Side-chain changes in a minibinder against a ParB/Sulfiredoxin domain-containing protein

The target was a ParB/Sulfiredoxin domain-containing protein from Betaproteobacteria.

Target sequence: MAKIIPDILKDHILPFDWDVRKVWELSADVIEVLTSEFVYLLKLPLWSSVSKQGLLFDICPMDVIHDPHASIYQAQRLQQTELRYPIEVLTVKGKRWVLDGVHRVAKSFTLNKSALFVRFHDESVIPSIKIG

Starting binder: PPFESFEEWLKRVLAYLEKEVGLTPEEVKELAEILRAENKAQDPRDDSFGSRAAERNRRRFTELQERIDERRYGFFPFSQ

Predicted complex (target, then binder):
């Protein structure tokens, strides 16, 4: 399925799919970063509330934090995510792209955690994680 | 309380949906089945995509979420 990305998200979602299990296998140090550096993601429509034609980018994580019944699916994902895993971030020419962990950001924000554990990867890893 | 056990969370959510949103017992049972399947299939580390079970249940999720929205708002909530 082709990924449909709204214009507002073009600078926040990569134009390719990746295999998260391959990302986990990458070598990278875990470092601590302020939660506030990632809060902007919670105000972008990164999640899908209802999927009639595949993945729709129509709901912000913040909407689900404030009203879990706006998307029972995303609320369930938020309930299950575990903060012991680091956020996986790809850096390309100084820009940061979250590969895995938006629910962890949302949960950390809800729990008033000031810091997140993050792993940063540079663009050289893209061939080893990309799908298609 | 934030982030209780999955079964305690499910119990609370379903009670709210039945009592405050008005889902029928059949709809509550369907949602419970879907959420339990999703919980079982979900890798707790994977925070990037929905599970394979979620894709299999996608149509049913969509129908139930639309029903929740109808009852909360009194009509279909989004057509524009």
């Amino acid at each position: 399925m082709a990924k449909i990305i709204p214009d507002i998200l073009k600078d926040h979602i990569l134009p390719f799919d990746w295999d998260v299990r391959k990302v986990w296998e990458l070598s990278a140090d875990v470092i601590e970063v302020l939660t506030s550096e990632f809060v902007y993601l919670l105000k972008l429509p990164l999640w899908s509330s209802v999927s009639k034609q595949g993945l729709l980018f129509d709901i912000c994580p913040m909407d689900v934090i404030h009203d879990p019944h706006a998307s029972i699916y995303q609320a369930q994902r938020l309930q299950q995510t575990e903060l012991r895993y680091p956020i996986e971030v790809l850096t390309v020419k100084g820009k940061r792209w979250v590969l895995d962990g938006v629910h962890r950001v949302a949960k950390s924000f809800t729990l008033n955690k000031s810091a997140l554990f993050v792993r940063f990867h540079d663009e050289s890893v893209i061939p080893s994680i990309k799908i298609g | 309380p934030p982030f209780e056990s999955f079964e305690e969370w499910l119990k609370r959510v379903l009670a709210y949906l039945e009592k405050e949103v008005g889902l029928t017992p059949e709809e509550v049972k369907e949602l419970a089945e879907i959420l339990r399947a999703e919980n079982k299939a979900q890798d707790p580390r994977d925070d990037s995509f929905g599970s394979r079970a979620a894709e299999r249940n996608r149509r049913r999720f969509t129908e139930l979420q639309e029903r929740i929205d109808e009852r909360r708002y009194g009509f279909f909530p989004f057509s524009q």

All complexes were modelled, so structures and binding outcomes alike are predictions rather than measurements.

1. The first mutant, P2E/I34L, changed two binder residues that had no lasting contact with the target. It was predicted to be helpful and became the template, the design on which further changes were made. Neither new residue reached the target. Binder F6 met target Q79 and some hydrogen bonds shifted, but the contacts did not clearly explain the gain.

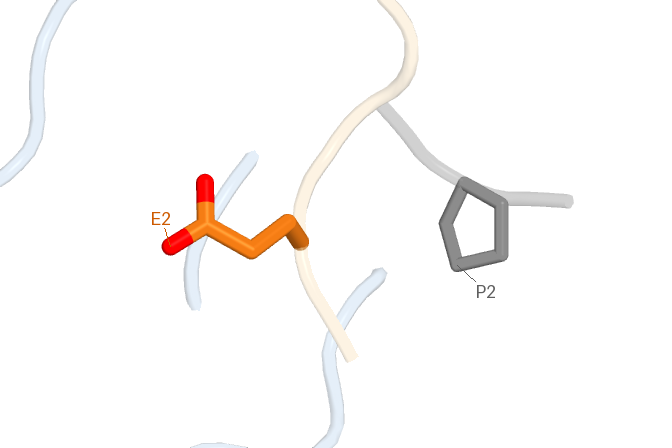
P2E, with the old binder overlaid on the new pose, the old side chain gray and the new orange; target residues, otherwise blue, are too distant to appear. These views use one predicted model apiece and draw its polar contacts as dashes; some don't hold up in repeat predictions, and the text doesn't count them.

2. R12A/N57D altered two helical binder positions, also out of contact. The pair was predicted to be harmful and was dropped. The new residues made no contacts, but binder F3 lost target Q79, K107 and L111, suggesting an indirect effect.

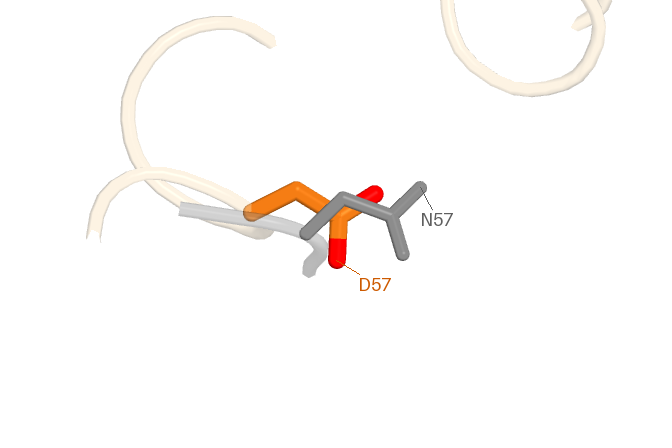
N57D, with no target residue near enough to draw.

3. D43T/F49N changed the binder's central loop, where D43 grazed target W24 and F49 lay against target L46 and W47. The prediction was strongly harmful. T43 made no contact, while N49 hydrogen-bonded to target Y73 and R77. These polar bonds probably could not replace the hydrophobic packing of the ring, although D43T may have contributed.

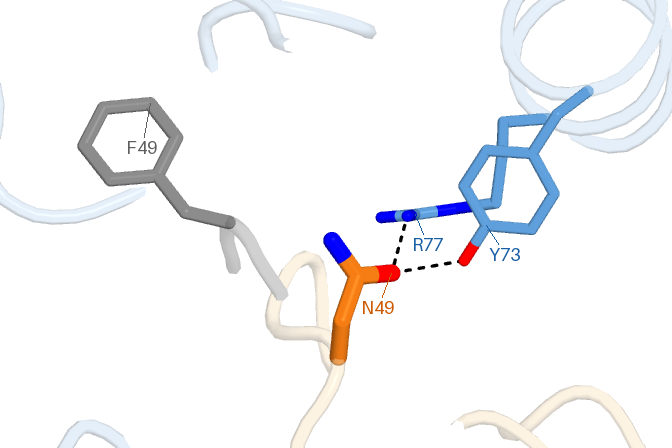
F49N with target Y73 and R77, the old binder overlaid on the new pose.

4. In F3Y/Q42R/N57D/R58Q, binder F3 had touched target Q79, K107 and L111, Q42 had met target Q80, N57 had been free, and R58 had rested on target S51. Predicted to be helpful, this mutant became the template. Y3 kept target K107 and L111, R42 hydrogen-bonded to target Q76 and Q80, D57 met target Y73, and Q58 bonded to the backbone of target S48. The added polar bonds plausibly helped, but no single change could be credited.

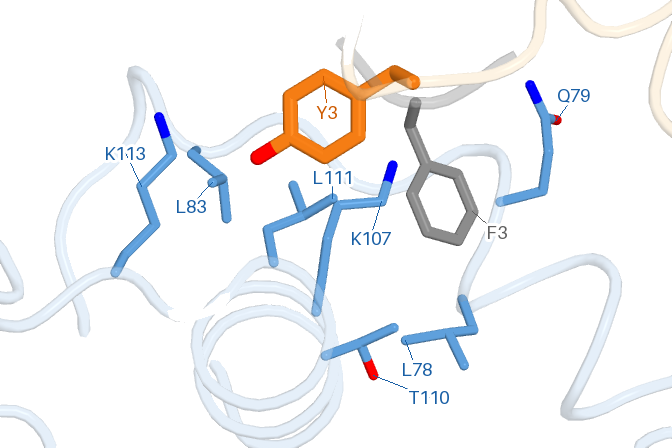
F3Y near target Q79, K107 and L111.

5. E2P/Y3F/Y16L/R45A came next. Binder E2 had brushed target L111, Y3 had touched target K107 and L111, Y16 had met target H69, and R45 had lain against target W24 and Y85. The set was predicted to be very harmful. F3 kept only L111, L16 scarcely reached H69, and binder N39 and R42 lost hydrogen bonds to target Q80. A45 retained both aromatic partners but presumably covered less of them.

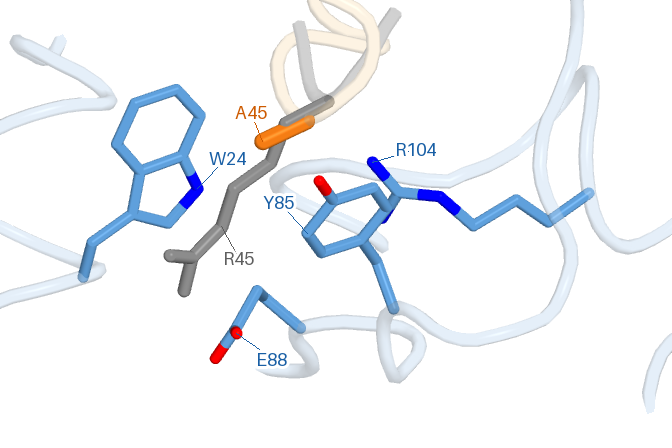
R45A with target W24, Y85, E88 and R104.

6. Y3P/Y16K replaced the binder tyrosines touching target K107 and L111, and target H69, respectively. It was predicted to be harmless but no better, so the template stayed. P3 still met L111 and K16 still met H69. Neither ring seemed essential, which pointed tentatively to R45A in the previous mutant.

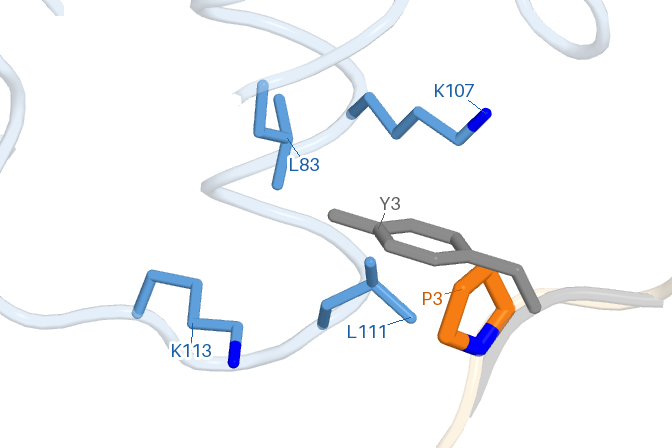
Y3P near target K107 and L111.

7. D46L/D47Y removed two aspartates from the binder loop. D46 had touched target W24, while D47 had hydrogen-bonded to the backbone of target H103 and R104 and formed a salt bridge with R104. This was predicted to be severely harmful, and the binder could not be placed reliably. A small carboxylate probably suited the backbone NH groups at the start of that target helix, where a bulky ring would fit poorly.

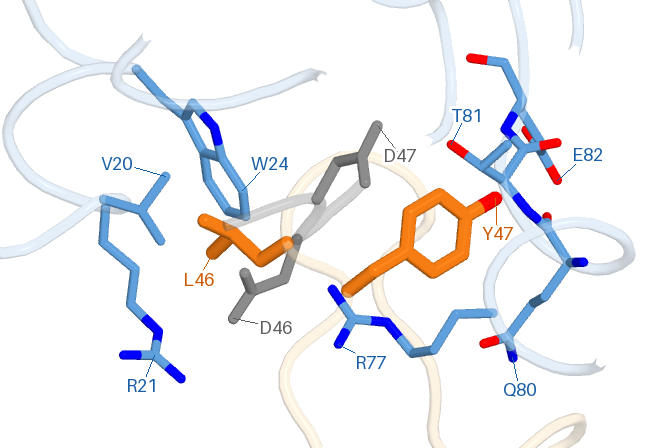
D46L/D47Y overlaid on the template's pose, near target V20, W24, R77 and T81.

8. Before R59E/F61T, binder R59 had contacted target V50 and the S51 backbone, and binder F61 had covered target I72 and Y73. The changes were harmless in the prediction and were not kept. E59 only grazed S51, and T61 only grazed Y73. Binder Q58 and T62 picked up target S51 and V50, perhaps compensating.

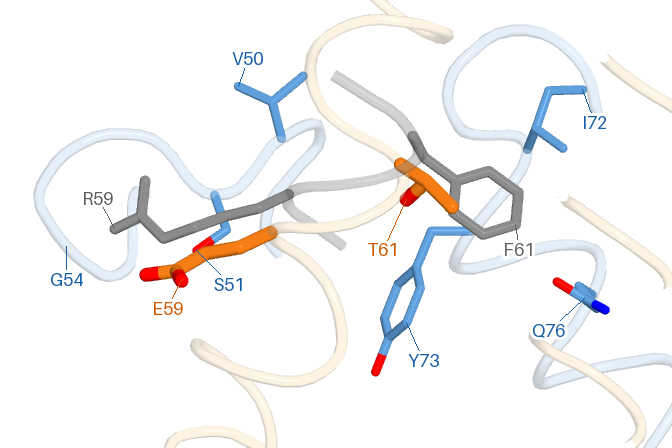
R59E/F61T with target V50, S51, I72 and Y73.

9. Y3V/R45I/F78H/Q80N changed binder Y3, beside target K107 and L111, binder R45, on target W24 and Y85, and two free residues in the binder's tail. It was predicted to be highly harmful. The binder shifted, V3 kept only L111, and I45 lost both W24 and a backbone hydrogen bond to target R104. Branched isoleucine may have fitted this aromatic surface poorly.

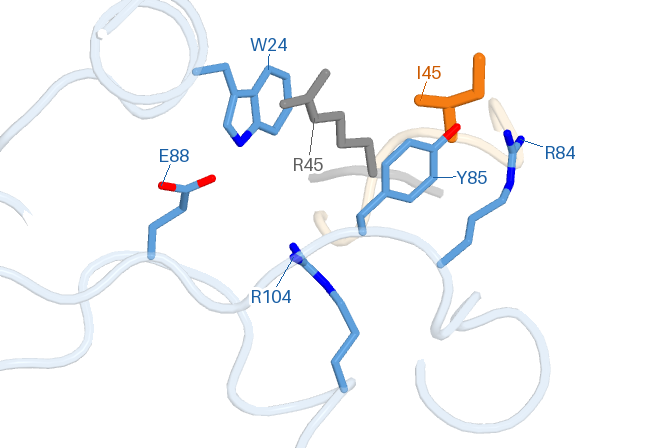
R45I near target W24, Y85 and R104.

10. In R42T/R45G/D57Q/F61L, binder R42 had contacted target Q76, R77 and Q80, R45 had covered target W24 and Y85, and D57 and F61 had shared target Y73. The combination was predicted to be harmful. T42 still bonded to Q76 and Q80 and L61 kept Y73, but Q57 lost contact and G45 held only its backbone bond to target R104. Lost packing was a likely cause, although glycine's milder outcome than alanine's suggested that the accompanying changes mattered too.

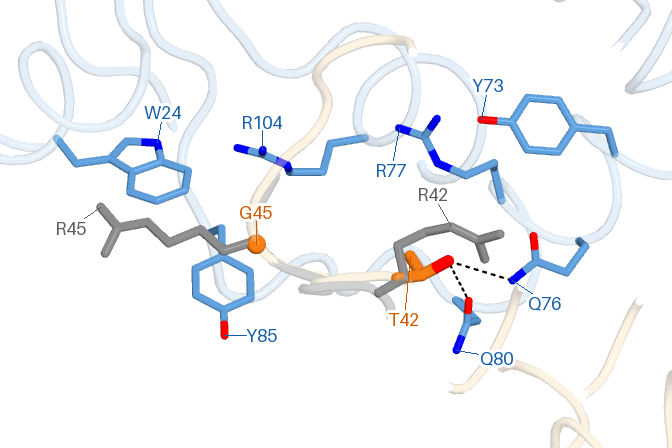
R42T/R45G with target W24, Q76, Q80, Y85 and R104.

11. D47T/R59L/I68V/R72H replaced the binder aspartate at target D100 to R104, along with three residues of the third helix. Of these, R59 had touched target V50, I68 had met target I72, and R72 had paired with target D67. The mutant was predicted to be very harmful and gave no dependable complex. Loss of the D47 carboxylate was again a plausible cause, though not an isolated one.

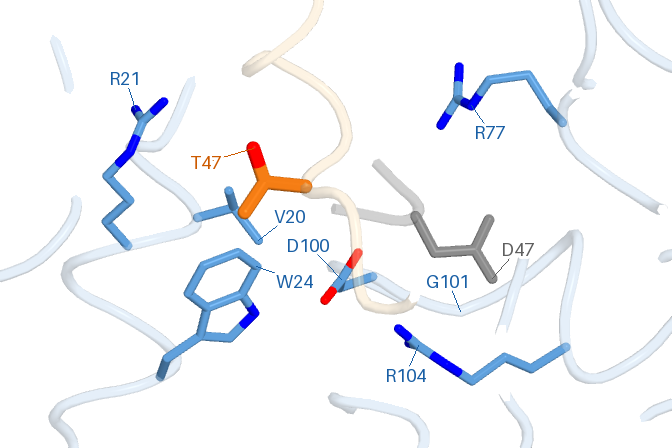
D47T overlaid on the template's pose, near target R77, D100, G101 and R104.

12. R45Y/D47E changed the binder residues seated on target W24 and Y85 and on target D100 to R104. Here too the prediction was strongly harmful, with the binder's placement uncertain. Glutamate preserved the charge, so length may have mattered at position 47, although the tyrosine could also have been responsible.

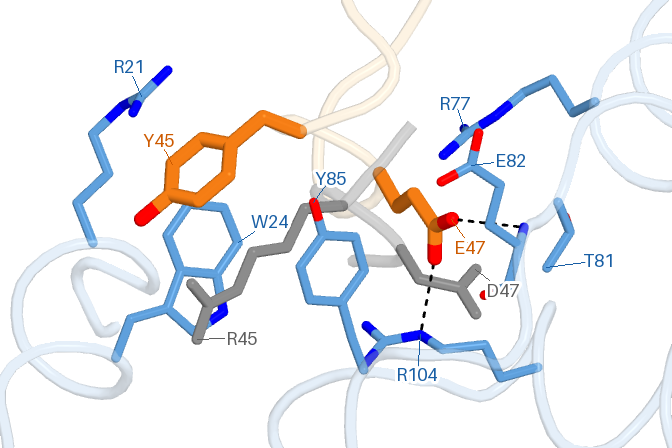
R45Y/D47E with target W24, R77, Y85 and R104.

13. L17Y/F49M altered binder L17, beside target H69, and binder F49, then among target I13, F57 and V102. It was predicted to be harmful. Y17 gained a hydrogen bond to H69, but M49 touched only target L46, and bonds to target Q80 were lost. As with asparagine, the hydrophobic patch seemed less well filled without phenylalanine.

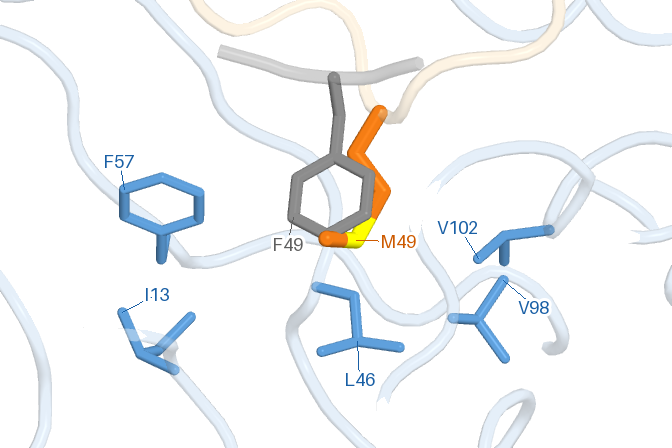
F49M among target I13, L46, F57 and V102.

14. In A54W/D57L, binder A54 had lightly touched target Y73 and R77, and binder D57 had rested on Y73. The pair was predicted to be markedly harmful. W54 reached target V50 and Y73, L57 lost contact, and binder N39 and R42 gave up bonds to target Q80. The large indole may have crowded the neighbouring interface.

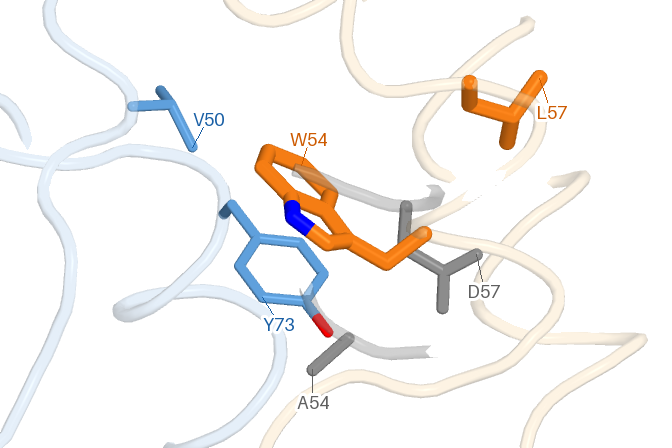
A54W/D57L with target V50 and Y73, the old binder overlaid on the new pose.

15. V13T/R59E changed binder V13, which grazed target H69 and I72, and binder R59, which contacted target V50 and S51. The mutant was predicted to be helpful and became the template. T13 only brushed I72 and E59 made no contact, but binder L17 and L31 settled against target I72, and binder E38 against target Y73. Because R59E had been merely harmless alongside F61T, either V13T contributed or F61T had masked a benefit.

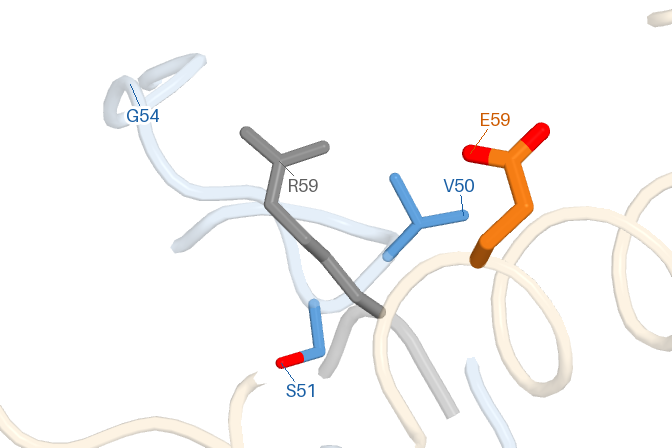
R59E near target V50, S51 and G54.

16. Before D46A/Q58E, binder D46 had touched target W24 and lain near the like-charged target D100, while binder Q58 had contacted target S51, K52 and the Q53 backbone. The changes were predicted to be very harmful. A46 kept W24, E58 kept only K52, and binder D47 lost its backbone bond to target G101. Any relief of repulsion was apparently outweighed by lost hydrogen bonds.

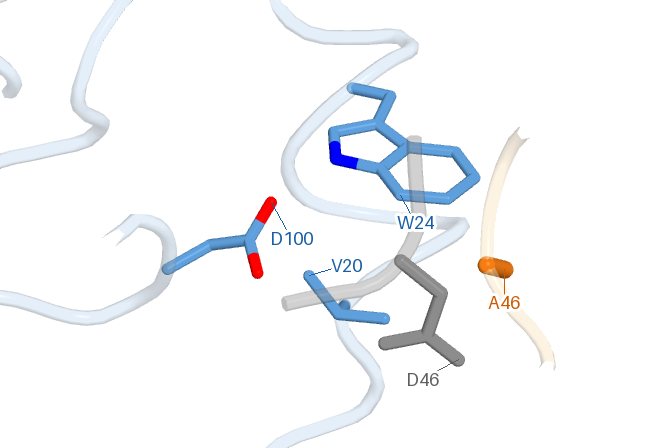
D46A with target V20, W24 and D100.

17. L17M/N39Q replaced binder L17, on target H69 and I72, and binder N39, hydrogen-bonded to target Q80. It was predicted to be harmless and left the template unchanged. M17 kept H69, and Q39 touched Q80 without bonding. Binder W9 reached I72, possibly offsetting the losses.

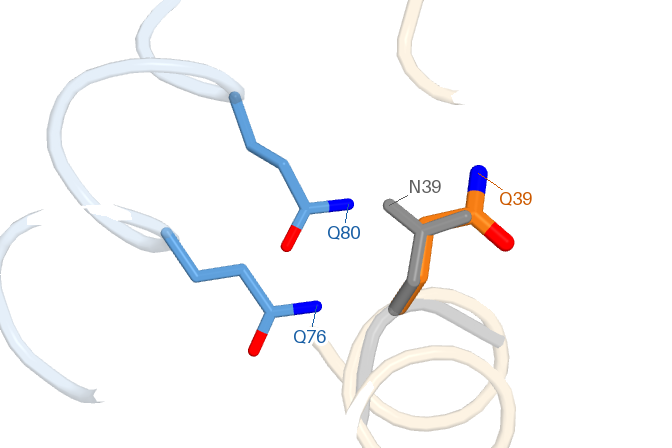
N39Q beside target Q76 and Q80.

18. L31K/R45M changed binder L31, against target I72, and binder R45, against target W24 and Y85. The prediction was severely harmful, and no reliable arrangement emerged. Placing a charge beside hydrophobic I72, removing the arginine, or both could have accounted for this.

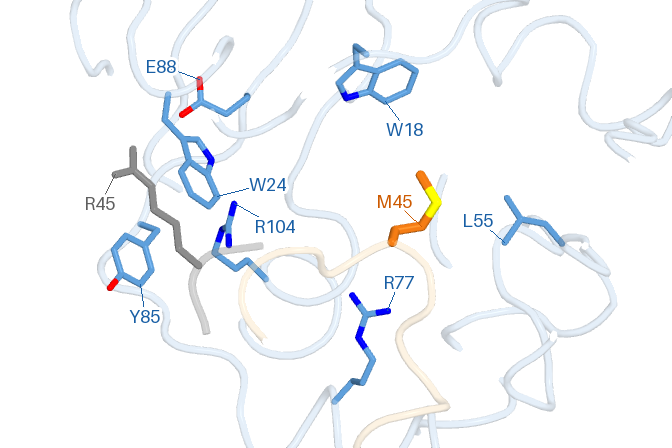
R45M overlaid on the template's pose, near target W24, Y85, E88 and R104.

The best design was mutant 15, which carried P2E/F3Y/V13T/I34L/Q42R/N57D/R58Q/R59E and was predicted to be far better than the starting binder.

Final binder: PEYESFEEWLKRTLAYLEKEVGLTPEEVKELAELLRAENKARDPRDDSFGSRAAERDQERFTELQERIDERRYGFFPFSQ

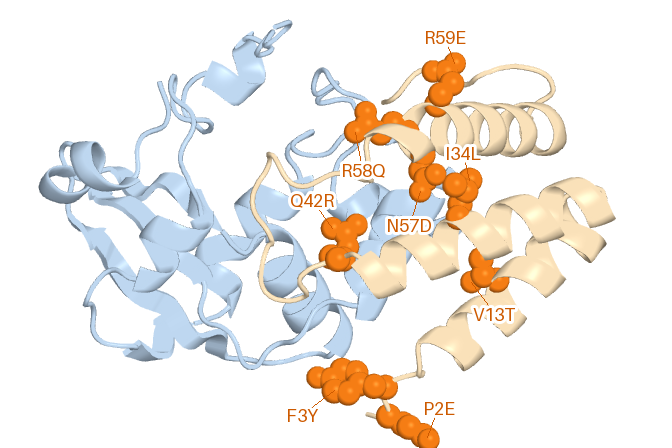
The final complex, with the target pale blue, the binder pale orange and side chains that differ from the start as orange spheres.

Above all, the predictions favored preserving the core of the binder's central loop. That meant a short carboxylate at D47 for target R77 and the V102 to R104 backbone, arginine at 45 across target W24 and Y85, aspartate at 46, and phenylalanine at 49 for the hydrophobic patch around target L46 and V102. Every mutant that altered one of these was predicted to be harmful, although none was changed alone.

Around the loop, the favored designs placed hydrophobic residues at binder 17, 31 and 35 against target I72, and polar residues at binder 42, 57 and 58 near target Y73 to Q80 and the target's S51 loop. Binder positions 3, 16, 39, 59 and 61 tolerated some substitution. The predictions disfavored combinations that put bulk at binder 54, a charge at 31 or an acid at 58, and new hydrogen bonds did not make up for a disturbed loop.